Nanobody design against a Burkholderia prolyl 4-hydroxylase domain protein

A tryptophan on a β-strand is the most distinctive residue of this site, lying among other ring-shaped side chains and loops rich in alanine, serine and glycine. The target is a prolyl 4-hydroxylase alpha subunit domain-containing protein from the Burkholderia cepacia complex, and the binder is a 116-residue nanobody. All structures and binding effects here are model predictions, not experimental findings.

The target sequence, possibly one domain of the protein, is: MYSPQYIRHEQPFPWADFSGSLQPEAIARLRESFGELALRKVGRASGPEKAYSFLVCSLVRDSARIHEALPEAWDELVAHFTATAYAKLMLELFGVAGTDALLDVEVFKYTESDWIGPHTDRPERLVTHLFYLNEAWESGFGGLLHLLAAPRTDAVVHTIMPLAPASVAFARSEISWHFVSPVAAGRERLSVRIDLKRRM

The starting nanobody is: EVQLVESGGGLVQAGGSLGLSCSASGLLIRFYDMGWYRQAPGKQREFVARILFYGKTEYADTVKGRFTISRDNAKNTVYLQMNSLKPEDTAVYYCSSKFGGGEAYWGQGTLVTVSS

Numbering is sequential along each chain, with no antibody scheme. The nanobody's CDR1 lies along the target's Thr153 and Asp154, its CDR2 covers the loop around Ala184, and its CDR3 reaches Trp115 and the loop around Ala45. Each step mutates the parent sequence, meaning the best design so far, and is compared with it.

Step 1 makes Leu27Phe/Phe31Leu/Gly100Thr, and under these mutations predicted affinity for the target goes down. In the parent sequence, Phe31 rests against the target's His146, Thr153, Val156, Phe179 and Ser181, while Leu27 and Gly100 only graze the surface. The variant cannot be placed reliably. Losing a flat ring from such a broad patch is a plausible cause, but the three mutations cannot be separated.

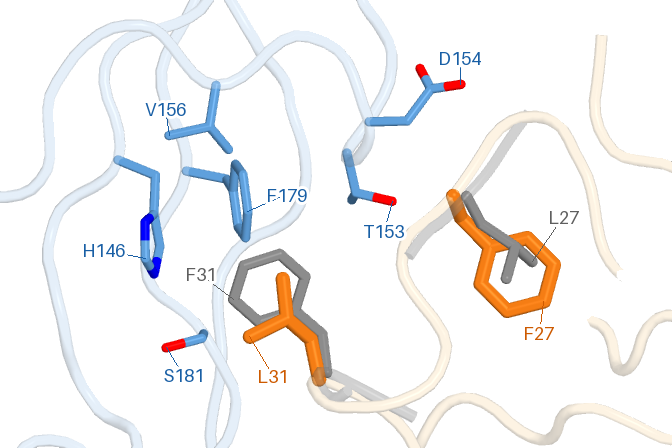
Phe31Leu and Leu27Phe are laid onto the earlier pose near the target's His146, Thr153, Asp154 and Phe179, with old side chains gray, new ones orange and target residues blue. The close-ups each come from a single predicted structure, whose polar contacts are dashed; only those that persist from model to model count as bonds in the text.

Step 2 tries Leu27Arg alone, and by the model's reckoning this variant is a weaker binder than the parent sequence. The nanobody's Leu27 brushes the target's Thr153 and Asp154. Arginine could in principle pair with that aspartate, but no dependable pose emerges. Leucine may help shape CDR1, though its faint contacts do not explain the loss.

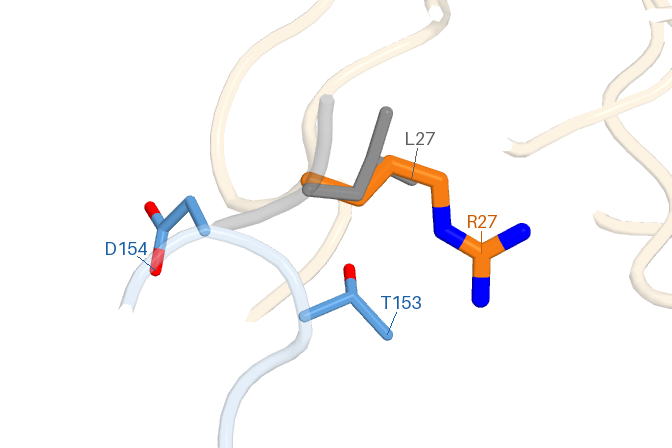
Leu27Arg is shown beside the target's Thr153 and Asp154.

Step 3 introduces Leu52Arg, a variant expected to show far stronger binding than the parent sequence. Leu52, in CDR2, has no steady contact with the target, whereas Arg52 just reaches the target's Glu112. Attraction between the opposite charges may help, but no salt bridge is seen. The nanobody's Tyr32 also loses its packing and hydrogen bond with Thr153, and Phe31 loses Val156, so the contacts hardly account for so large a gain. Leu52Arg is carried forward.

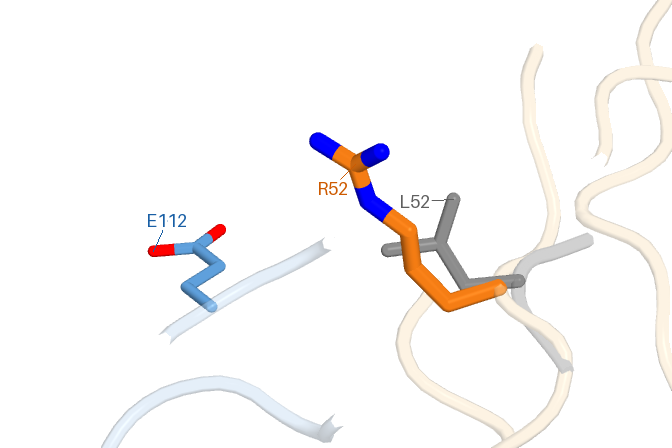
Leu52Arg is shown with the target's Glu112.

Step 4 makes Gly100Pro, under which computed affinity goes up. Gly100 in CDR3 only skims the target's Ser113, Trp115 and Pro182. Proline settles against Ser113 and Pro182, and its backbone accepts a hydrogen bond from Trp115, so its ring may both fill a shallow space and steady the loop. In CDR1, the backbones of Gly26 and Leu28 gain hydrogen bonds to the target's Asp154 and Thr153, and Phe31 recovers Val156. In exchange, the nanobody's Phe53 leaves Phe141 and Gly142, and its Phe99 leaves Thr153. The parent sequence now carries Leu52Arg/Gly100Pro.

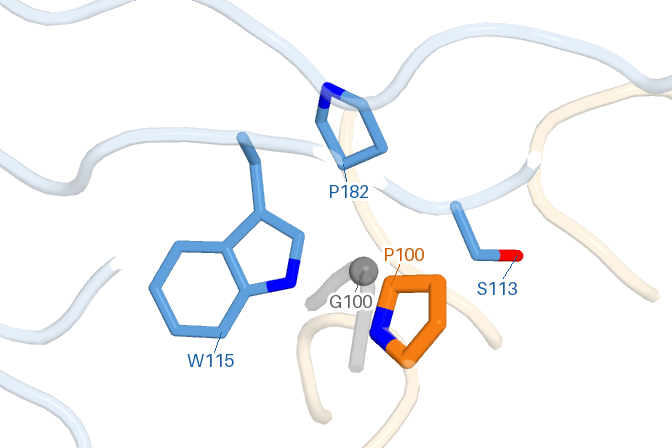
Gly100Pro is shown with the target's Ser113, Trp115 and Pro182.

Step 5 tests Phe99Leu, and the model reckons this variant a far weaker binder than the parent sequence. The nanobody's Phe99 lies against the target's Trp115, Phe179 and Pro182, and with leucine there the complex no longer has a well-defined arrangement. One possible reading is that, with Lys98 and the rigid Pro100 on either side, the loop cannot adjust to seat a smaller, branched side chain.

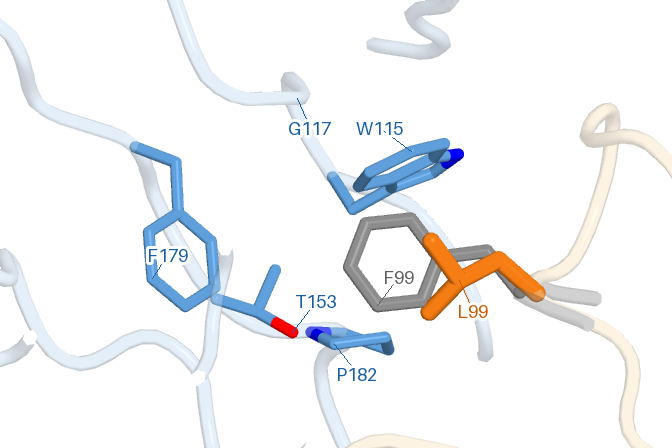
Phe99Leu is shown among the target's Trp115, Thr153, Phe179 and Pro182.

Step 6 introduces Gly101Phe, which is predicted to bind on par with the parent sequence. Gly101 now only grazes the target's Ala45, and phenylalanine adds just a light touch on Ser113. The nanobody's Glu103 gains a backbone-to-backbone hydrogen bond with Ala45. The ring seems to find room but little surface to bury, and the mutation is not kept.

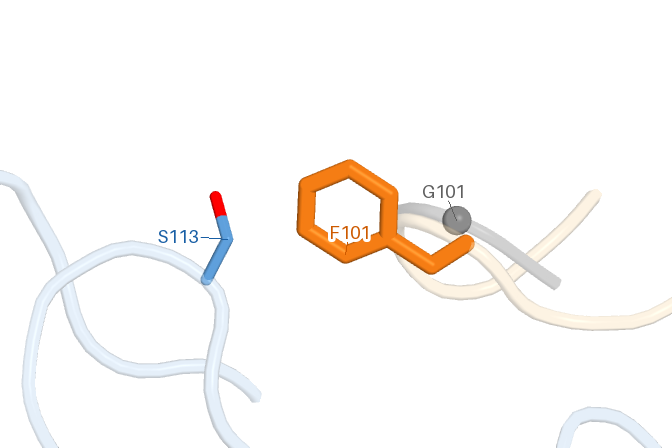
Gly101Phe is shown beside the target's Ser113.

Step 7 makes Pro100Trp, and under it modelled affinity drops sharply. The nanobody's Pro100 fits against the target's Ser113 and Pro182 while its backbone bonds to Trp115. The tryptophan variant has no trustworthy placement. A spot that accommodates glycine and proline is probably too tight for an indole ring.

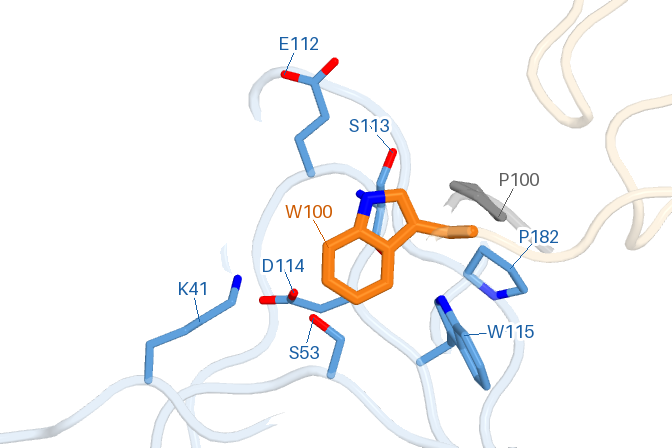
Pro100Trp is laid onto the earlier pose near the target's Glu112, Ser113, Trp115 and Pro182.

Step 8 tries Glu103Tyr, by the model's estimate a much weaker binder than the parent sequence. The nanobody's Glu103 lies on the target's Ser46 and Gly47 and hydrogen-bonds to the Gly47 backbone. With tyrosine, the binding mode becomes uncertain. A flexible carboxylate is a good partner for exposed backbone amides, and a bulky phenol probably cannot take its place against this loop.

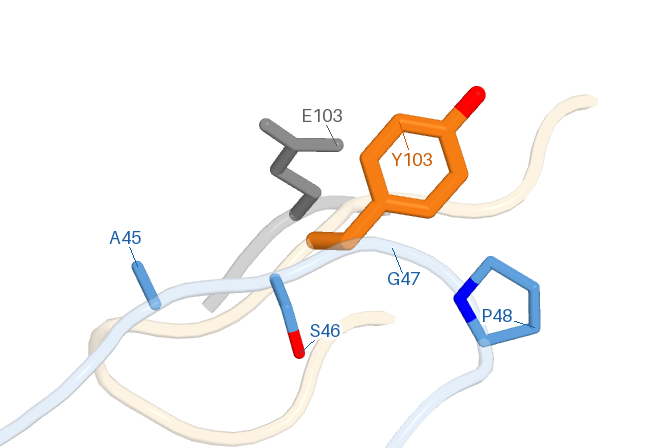
Glu103Tyr is shown along the target's Ala45, Ser46, Gly47 and Pro48.

Step 9 introduces Tyr54Lys, which is expected to bind far more weakly than the parent sequence. Tyr54 in CDR2 covers the target's Ala184, and the lysine variant fails to settle convincingly on the target. A ring presumably shields this small nonpolar surface better than a charged chain does, and the target's nearby Arg187 may also repel a positive charge.

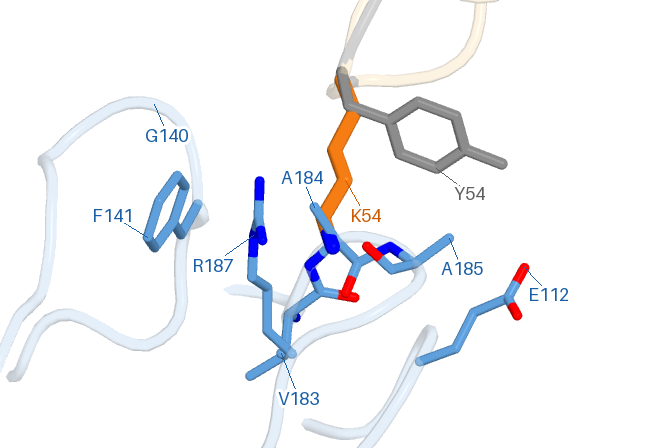
Tyr54Lys is laid onto the earlier pose near the target's Val183, Ala184, Ala185 and Arg187.

Step 10 makes Phe31Met/Phe53Ala/Tyr105Gly, and predicted affinity falls steeply. In the parent sequence, Phe31 occupies the patch around the target's His146 and Phe179, Phe53 spans Pro182, Val183 and Ala184, and Tyr105 leans on Pro48. The variant has no reliable pose. Removing an aromatic ring from every CDR probably strips away too much packing surface, but the share of each mutation is unknown.

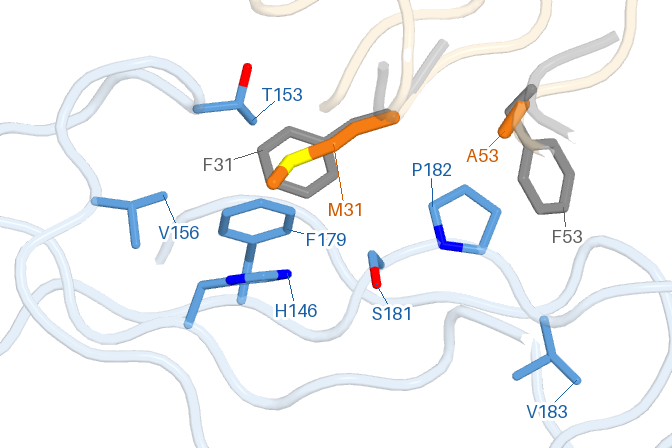
Phe31Met and Phe53Ala are shown with the target's His146, Phe179, Pro182 and Val183.

Step 11 tests Lys98Gln/Phe99Leu/Pro100Gly, and by the model's reckoning this variant is a stronger binder than the parent sequence. Neither lysine nor glutamine at nanobody position 98 holds a steady contact. Leu99 keeps the target's Trp115 and Pro182 but gives up Phe179, and Gly100 returns to skimming the surface, without proline's backbone hydrogen bond. The nanobody's Glu103 gains packing and a backbone-to-backbone hydrogen bond with Ala45, and Phe53 regains Gly142, while Gly26 loses its bond to Asp154.

The leucine that was so costly in step 5 thus works with different neighbours. Glycine's flexibility, the removal of the lysine charge, or both may let CDR3 seat differently, and no one mutation can take the credit here. All three are carried forward alongside Leu52Arg.

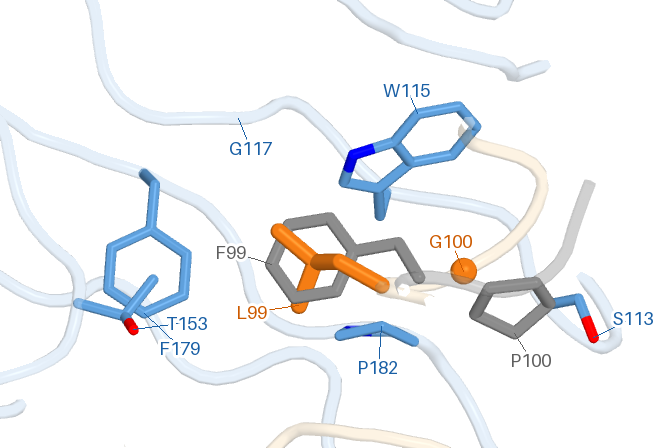
Phe99Leu and Pro100Gly are shown with the target's Ser113, Trp115, Phe179 and Pro182.

Step 12 introduces Gly26Arg, which is expected to bind about as well as the parent sequence. The nanobody's Gly26 makes only glancing contact with the target's Arg152 and Asp154. Arg26 lies against Arg152, bringing like charges together, so added packing and repulsion may roughly cancel. The mutation is not kept.

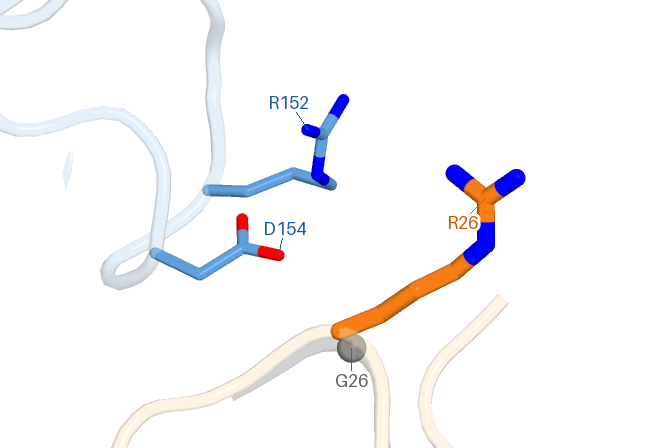
Gly26Arg is shown beside the target's Arg152 and Asp154.

Step 13 makes Phe31Arg, under which computed affinity goes down a long way. The nanobody's Phe31 still sits against the target's His146, Thr153, Val156, Phe179 and Ser181, and the arginine variant cannot be positioned with confidence. This patch offers no acidic partner, so burying a charge in it is probably costly. The result agrees with steps 1 and 10, where leucine and methionine replace the ring in company with other mutations.

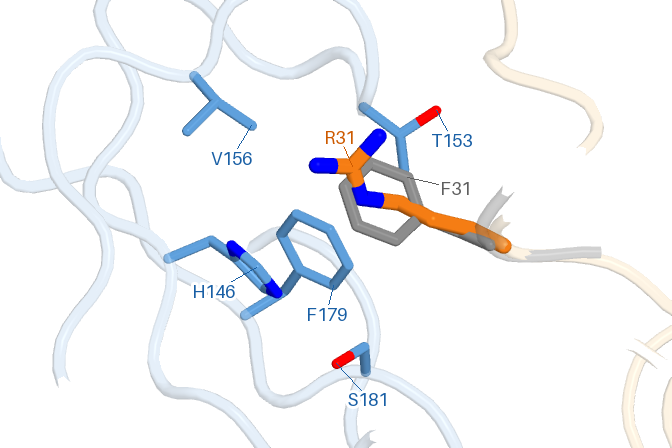
Phe31Arg is laid onto the earlier pose among the target's His146, Thr153, Val156, Phe179 and Ser181.

Step 14 tries Gly26Ser/Tyr54Arg/Gly101Asn, which the model judges a far weaker binder than the parent sequence. Before the change, the nanobody's Gly26 is marginal, Tyr54 covers the target's Ala184 and Ala185, and Gly101 shares a backbone hydrogen bond with Ser113. Afterwards no clear pose remains. Tyr54Arg is the natural suspect, since lysine there is also costly and positions 26 and 101 have each tolerated a large side chain, but this step does not isolate it.

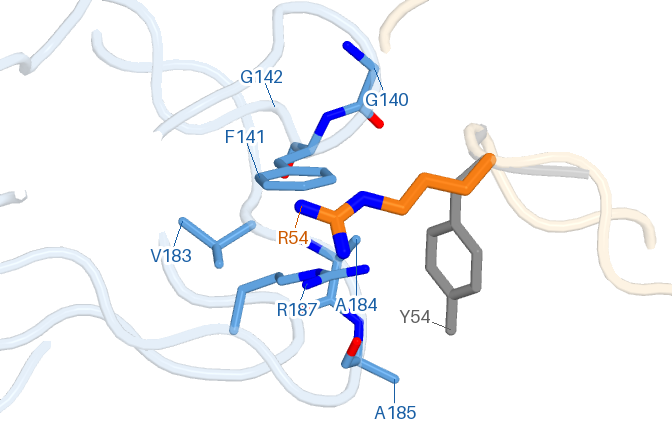
Tyr54Arg is laid onto the earlier pose near the target's Phe141, Ala184, Ala185 and Arg187.

Step 15 introduces Leu99Phe, a variant predicted to show far weaker binding than the parent sequence. The nanobody's Leu99 contacts the target's Trp115 and Pro182, and phenylalanine keeps these while adding Thr153 and Phe179. The wider contact does not explain the loss. Read with step 5, it suggests that the preferred residue depends on the surrounding loop: phenylalanine between Lys98 and Pro100, leucine between Gln98 and Gly100. Leu99 stays.

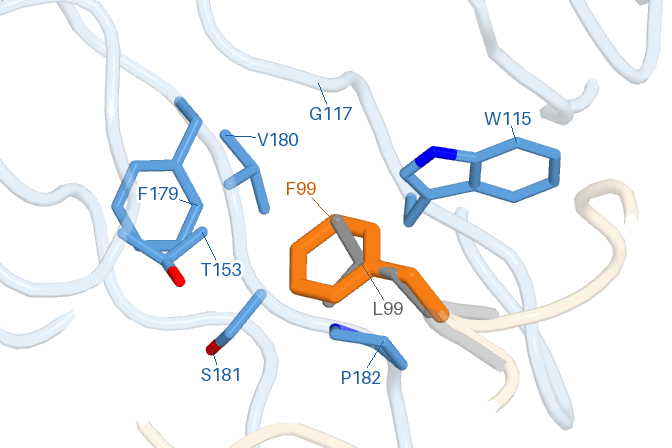
Leu99Phe is shown among the target's Trp115, Thr153, Phe179 and Pro182.

The best design overall comes from step 11 and differs from the start by Leu52Arg/Lys98Gln/Phe99Leu, with position 100 back at glycine. It is predicted to bind far better than the starting nanobody, and its interface is modelled with confidence.

Its sequence is: EVQLVESGGGLVQAGGSLGLSCSASGLLIRFYDMGWYRQAPGKQREFVARIRFYGKTEYADTVKGRFTISRDNAKNTVYLQMNSLKPEDTAVYYCSSQLGGGEAYWGQGTLVTVSS

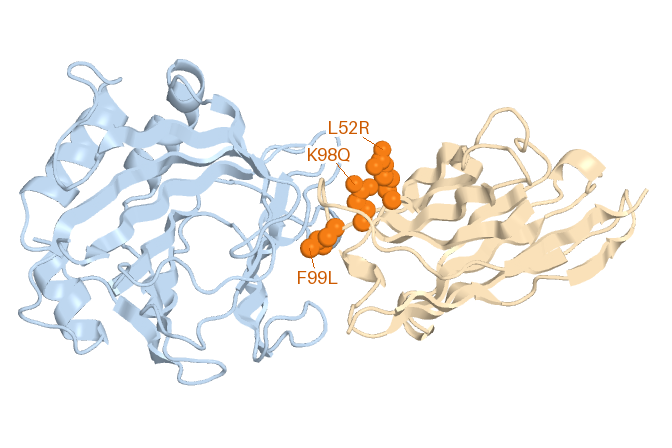
The final complex is shown with the target pale blue, the nanobody pale orange and the side chains that differ from the start as orange spheres.

For this target, the predictions favor aromatic rings on the two flanks of the site. The nanobody's Phe31 covers the patch around the target's His146 and Phe179, with Tyr32 hydrogen-bonding to Thr153 and Leu28 resting on Asp154. Phe53 and Tyr54 cover Phe141, Gly142 and the loop from Pro182 to Ala185, although Phe53 is never tested alone. Arginine at nanobody position 52, near the target's Glu112, is strongly favored over leucine.

In CDR3, the predictions favor a hydrophobic side chain at position 99 against the target's Trp115 and Pro182, chosen together with its neighbours, and Gln98, Leu99 and Gly100 are the best combination tried. Gly101 bonds to the target's Ser113 backbone, and Glu103 supplies hydrogen bonds to Ala45 and Ser46. The larger side chains tried alone at nanobody positions 26 and 101 bring no clear gain. The predictions argue against positive charge at positions 27, 31 and 54, bulky rings at 100 and 103, and any assumption that a side chain is better because it touches more of the target.